A methionine at the start of a helix, flanked by a phenylalanine and a lysine, marked one end of the site on this target, aconitate hydratase from Bacillales. From there a largely hydrophobic surface ran along the helices, edged with polar and charged groups. The binder was a helical miniprotein of 81 residues. All structures and binding effects here were model predictions, and experiments might show something different.

The target sequence: MIKAEQRQLVHQYLLLELAVKSVQHDYRFAEQFKMKIVFVPLMDALLKDLRQDYFNLKRQLSQQHIRVVGWHRVDEYFSDVQIATAGNDVVLRYANQALKTQVEKLVIRYLDK

The starting binder: MSLREEAEAIAKYFLKKGGIFGLKLGLKPGMTPSEFLKVFIEAYEEVLKKAEKKKDKKTKEAAEKNLKELREELKELEKEE

Predicted starting complex, target first:
Amino acid sequence: MIKAEQRQLVHQYLLLELAVKSVQHDYRFAEQFKMKIVFVPLMDALLKDLRQDYFNLKRQLSQQHIRVVGWHRVDEYFSDVQIATAGNDVVLRYANQALKTQVEKLVIRYLDK
Amino acid sequence: MSLREEAEAIAKYFLKKGGIFGLKLGLKPGMTPSEFLKVFIEAYEEVLKKAEKKKDKKTKEAAEKNLKELREELKELEKEE
Repeated sequence: MIKAEQRQLVHQYLLLELAVKSVQHDYRFAEQFKMKIVFVPLMDALLKDLRQDYFNLKRQLSQQHIRVVGWHRVDEYFSDVQIATAGNDVVLRYANQALKTQVEKLVIRYLDK
Repeated sequence: MSLREEAEAIAKYFLKKGGIFGLKLGLKPGMTPSEFLKVFIEAYEEVLKKAEKKKDKKTKEAAEKNLKELREELKELEKEE
């Protein structure tokens, strides 16, 4: 069983993980265009900030004996994440569309720094 | 590929997947070609502003060149409307 505070840290960590992957994917797409000068410096700065916070949270969770094992897409609506703890493993279920919306909001916050 | 064609490809990519940079740029479904081109002109204007602040001559010159091309494309497009 994970505490409410720990669940909040896990949620933020998962959003950062997804945000990094999403920005990396967009980076690879944007690099092929002349217009990359609009995107690449911003994407580099964004990735640096996201990764720093991602690894800080990963370390905090590890200190509390919490590790994200992996994701499993259940269907087009839901995904499950398996969390290893000092006790029993926990499975959290997320709505795919809610994750997408929350990741977008997270990245916008980092872009507004 | 022209800058207009690149802008169209980039917009299609970000609108289709709800891409984060499309949202930040203000891309919306159903935009006219001229509205769409204005989004990228504004983005280049920010690049130019930042390049001037950092005294980055190379980026400034590239942004000025591309802005000129995009503004000319916009004028041609607005004549057709």

At the outset, the binder's first helix lay against target F33, K34 and M35 and continued toward H25 and D26. The following loop reached target V107 and L111, while the second helix covered M35, I37 and V38.

The first step was A9E/F36R. Binder A9 rested against target F33, and binder F36 made no lasting contact. The pair appeared to raise predicted affinity, and it became the working design. E9 still lay against F33 and R36 stayed off the target, but binder K17 gained hydrogen bonds to target S22. Any benefit may have been indirect, and neither mutation could be credited alone.

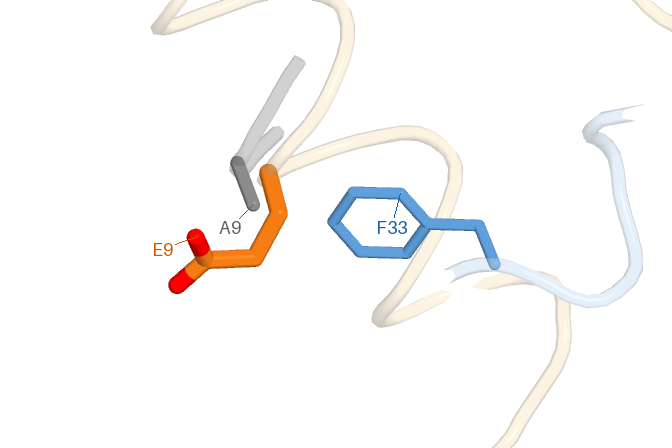
A9E beside target F33, with the old side chain in gray, the new in orange and target residues in blue. These views use one predicted model apiece and draw its polar contacts as dashes; only those that persist from model to model count as bonds in the text.

Next came E6M. Binder E6 lay against target F33, K34 and M35 and hydrogen-bonded to the backbone of K34 and M35. The calculations indicated that methionine strongly disfavored complex formation, and no reliable pose emerged. The carboxylate probably capped exposed backbone NH groups at the start of the target helix, a job methionine does poorly.

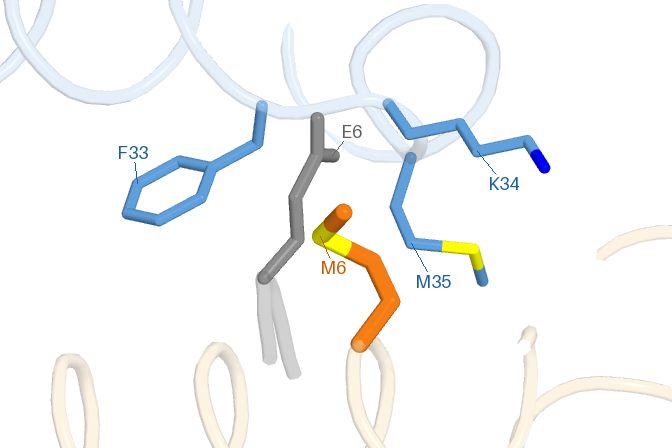
E6M with target F33, K34 and M35.

A62S changed a residue in the binder's third helix that only grazed target I37. The predicted consequence for complex formation was negligible. Serine grazed I37 too, so a small hydroxyl seemed to matter little at this edge.

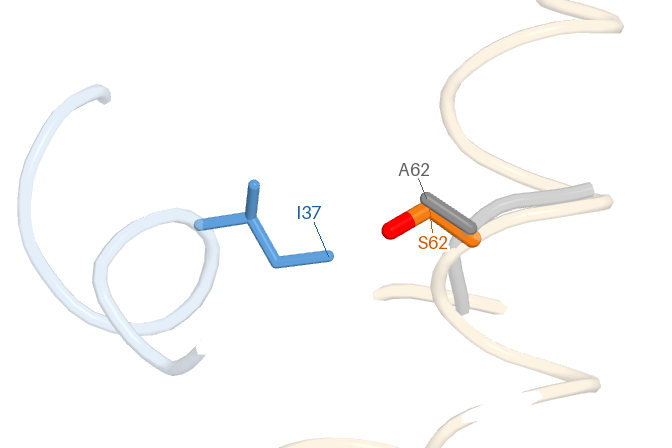
A62S near target I37.

Y44F/V47M altered the second helix, where Y44 touched target M35, I37 and V38, and V47 touched I37 and V38. Following these mutations, the binder was predicted to bind more weakly. F44 kept the tyrosine's partners, but M47 lost V38, and binder K17 lost a hydrogen bond to target S22. Either the missing hydroxyl or the longer side chain could have been responsible.

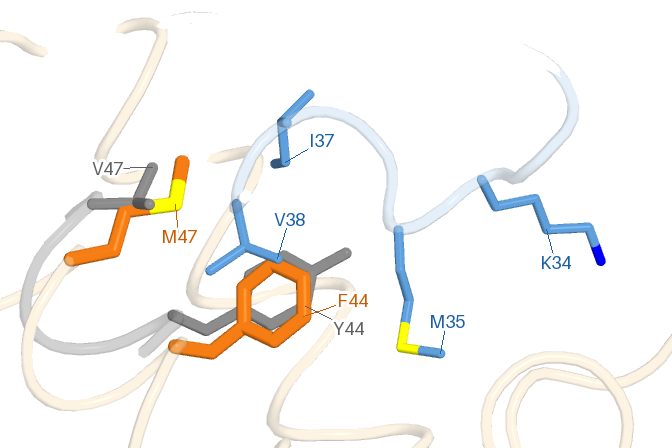
Y44F/V47M against target K34, M35, I37 and V38.

In I20E/K58E, the loop residue I20 had been lying on target E104, V107 and I108, while K58 had no persistent partner. Against the working design, predicted binding was about a tie. E20 kept the same neighbors despite bringing like charge near E104, and E58 stayed clear of the target. Perhaps the loop was exposed enough for water to screen the repulsion.

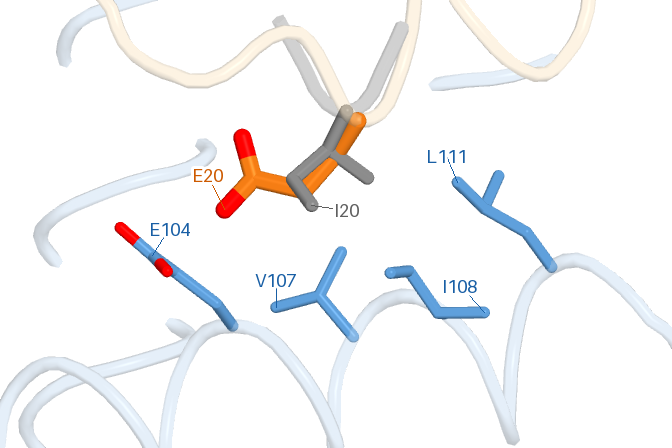
I20E near target E104, V107, I108 and L111.

E6Q/I20V combined a change to the glutamate bonded to the target's K34 and M35 backbone with a shortening of the isoleucine on E104, V107 and I108. This seemed to leave predicted affinity where it was. Q6 preserved the backbone hydrogen bonds, and V20 kept the isoleucine's contacts. An amide oxygen can also accept hydrogen bonds, which suggested that position 6 did not need a charge.

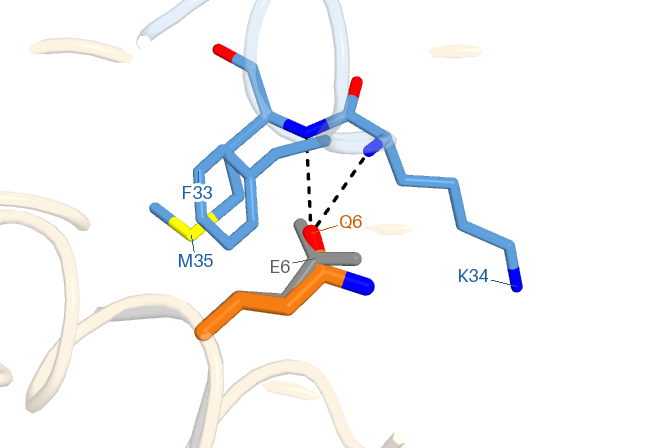
E6Q with target F33, K34 and M35.

E6K/K24G replaced that same glutamate along with binder K24, which hydrogen-bonded to the backbone of target L111. By our calculations the pair heavily disfavored the complex, and the binder could not be placed with confidence. Lysine cannot accept hydrogen bonds from backbone NH groups, though losing the K24 side chain and loosening the loop may also have contributed.

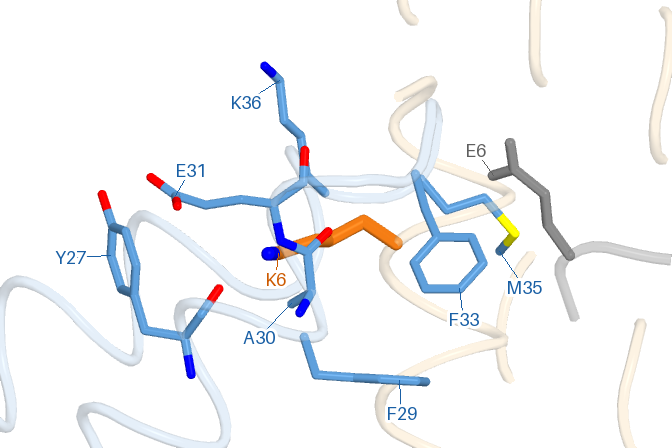
E6K laid onto the earlier design's pose, near target F29, F33, M35 and K36.

Y44K changed the tyrosine covering target M35, I37 and V38, this time on its own. The result was a large predicted loss of binding, with no dependable pose. A flexible, charged side chain was presumably a poor substitute for a broad ring on this hydrophobic patch.

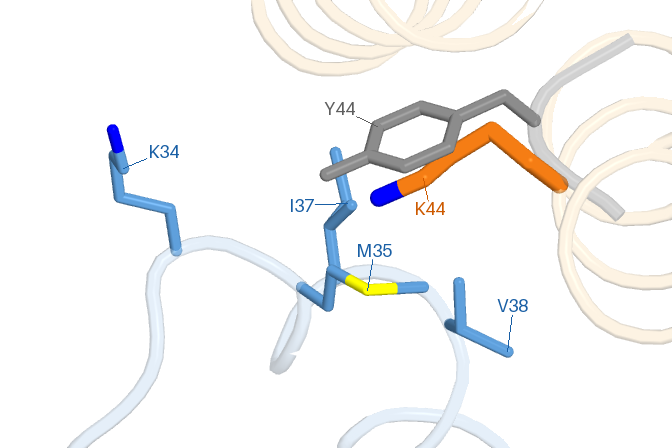
Y44K with target K34, M35, I37 and V38.

F14Y added a hydroxyl to a first-helix ring that sat against target D26, F39 and M43. After this mutation, modelled binding was much weaker. Y14 kept those neighbors, reached F29 and hydrogen-bonded to the D26 backbone, while binder K17 lost a hydrogen bond to target S22. Burying a hydroxyl may have been costly, but the contacts did not explain so large a drop.

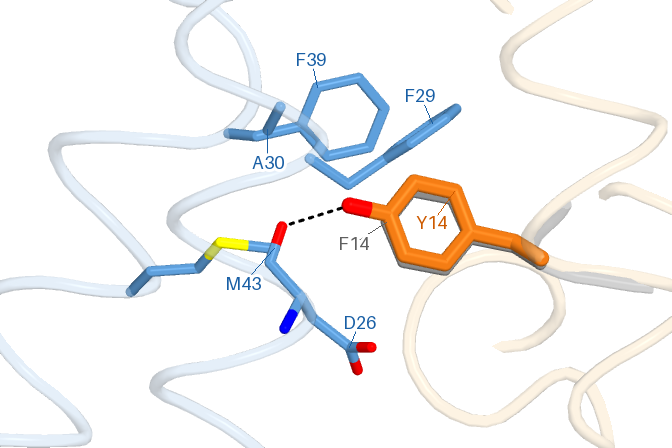
F14Y among target D26, F29, A30, F39 and M43.

A63V enlarged another third-helix residue that just brushed target I37. In computed binding, neither variant nor working design had a clear advantage. Valine made no closer approach, and the contacts lost elsewhere, including that of binder K17 with target D26, had little apparent net effect.

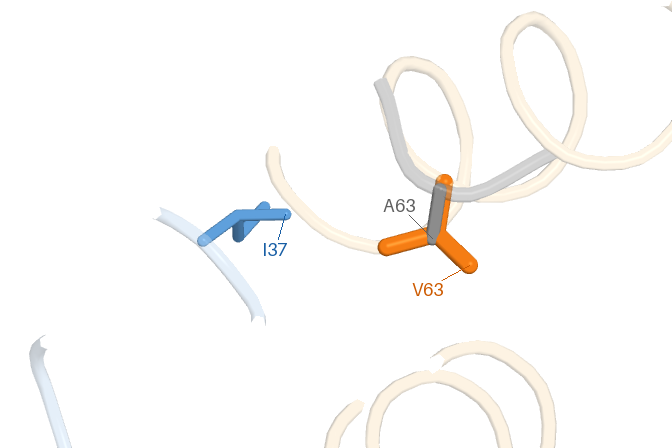
A63V near target I37.

E6G removed the side chain that met target F33, K34 and M35. Predicted affinity appeared to fall steeply, and no convincing pose remained. Since glycine adds no bulk, the result pointed to the lost hydrogen bonds, although its weak helix propensity may have added to the cost.

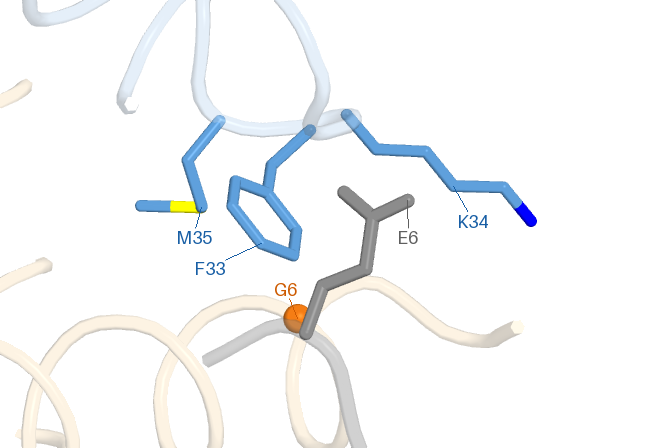
E6G with target F33, K34 and M35.

F40L trimmed a second-helix residue in contact with target M35 and F39. The calculations showed leucine strongly disfavoring association, and the binder's position became uncertain. Hydrophobicity alone was apparently insufficient, and the ring's size and flat shape probably filled the space between the molecules better.

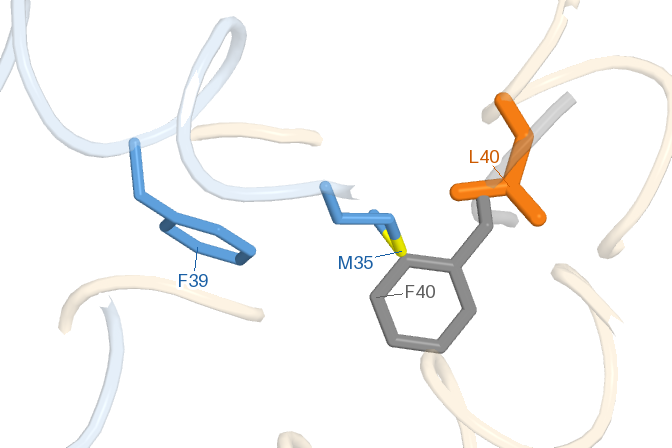
F40L beside target M35 and F39.

K55L lay in the loop after the second helix, where the lysine had no stable contact with the target. It brought a large predicted gain in complex formation and joined A9E/F36R in the working design. The pose shifted, and L55 settled on target L42. Binder I20 and F21 now met target F39, and the backbone of binder K16 hydrogen-bonded to target K100, while binder F14 left F39 and M43. Leucine was a natural partner for L42, but the gain probably reflected the whole rearrangement.

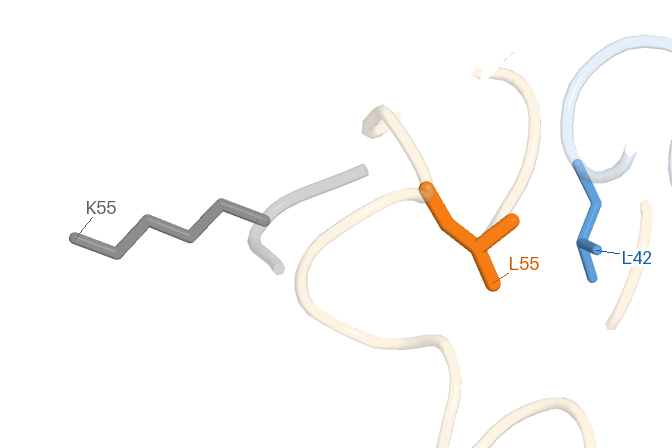
K55L and target L42, with the old binder laid onto the new pose.

K17P replaced a loop lysine that hydrogen-bonded to target S22 and formed a salt bridge with D26. With proline there, the binder was expected to bind far more weakly. P17 only skimmed target E104, and the hydrogen bonds from binder Y13 to D26 and binder K16 to K100 were lost. Removing the amine and constraining the backbone likely both disturbed this polar cluster.

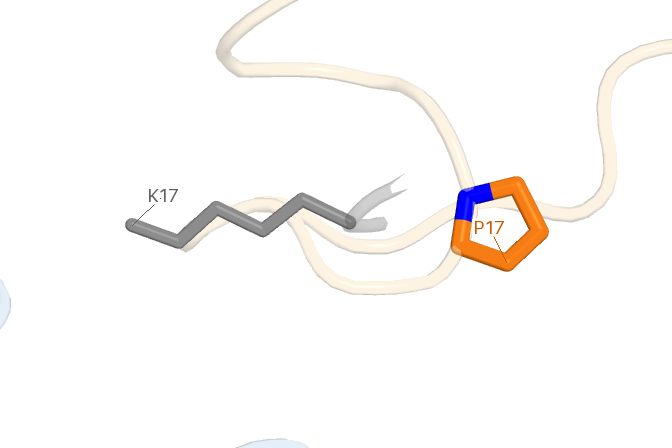
K17P, with the old binder laid onto the new pose and no target residue close enough to be drawn.

F21M changed the loop phenylalanine that now rested on target F39. The predicted binding comparison favored the working design. M21 lay against L42, M43 and L111 instead, and binder I10 and I20 also lost touch with F39. The aromatic ring may have organized the packing around F39 in a way a flexible chain could not.

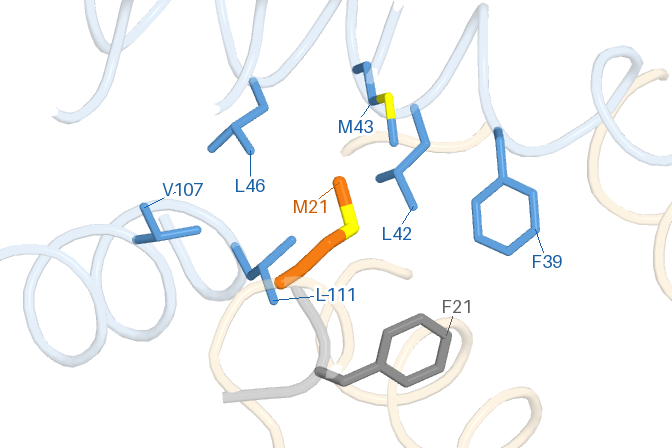
F21M among target F39, L42, M43, L46, V107 and L111.

E6D shortened the glutamate that, in this pose, touched target F33 and K34 and bonded to the K34 and M35 backbone. Computed affinity seemed essentially unchanged. D6 retained those hydrogen bonds and also touched M35. Taken with the other variants at this position, that suggested an accepting oxygen mattered more than exact length.

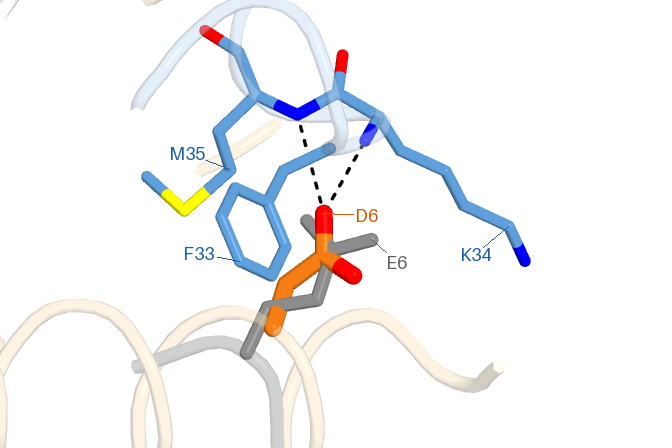
E6D with target F33, K34 and M35.

K54F replaced a second-helix lysine that lay along target A45, L46 and L111, paired with D49, and hydrogen-bonded to the backbone of Y110 and K113. Our calculations indicated that it disfavored complex formation. F54 touched only L42 and A45, and binder I20 and F21 left target F39. Lysine probably suited this spot because its aliphatic stem could cover hydrophobic surface while its amine reached the polar rim.

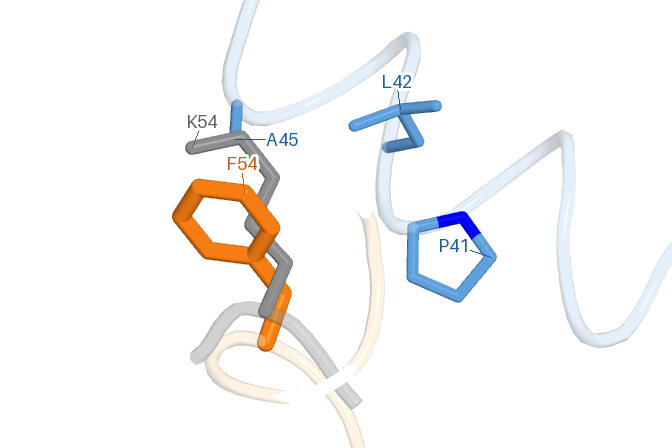
K54F near target P41, L42 and A45, with the old binder laid onto the new pose.

The best design overall was A9E/F36R/K55L, with a confidently modelled interface and much stronger predicted binding than the start.

Its sequence: MSLREEAEEIAKYFLKKGGIFGLKLGLKPGMTPSERLKVFIEAYEEVLKKAEKKLDKKTKEAAEKNLKELREELKELEKEE

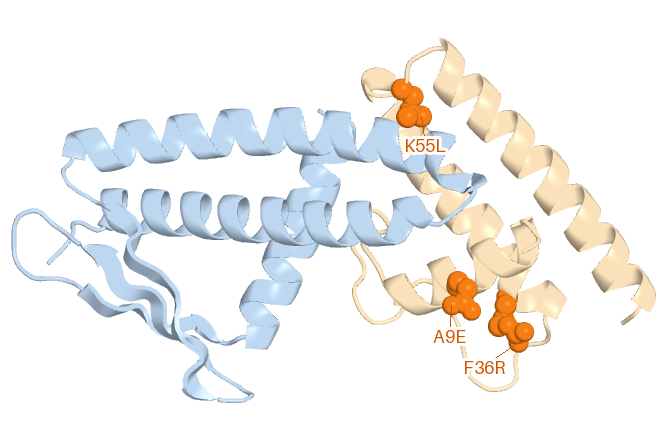
The final complex, with the target in pale blue, the binder in pale orange and the side chains that differ from the start as orange spheres.

For this target, the predictions favored a hydrogen-bond acceptor at binder position 6, facing the target's K34 and M35 backbone. Glutamate or aspartate served, as did glutamine alongside I20V. Across the hydrophobic surface they favored aromatic rings, with F40 on target M35, Y44 on V38 and F39, and F21 on F39, together with a leucine at 55 on target L42. At the polar margins they favored lysines, with K17 reaching target S22 and D26, and K54 reaching D49 and the C-terminal backbone.

The models argued against losing the acceptor at 6, adding a hydroxyl to F14, placing leucine at 40, lysine at 44 or methionine at 21, and trading K17 for proline or K54 for phenylalanine. Positions 20, 58, 62 and 63 looked tolerant, but they were tested only before the pose shifted, and that tolerance may not hold in the final complex.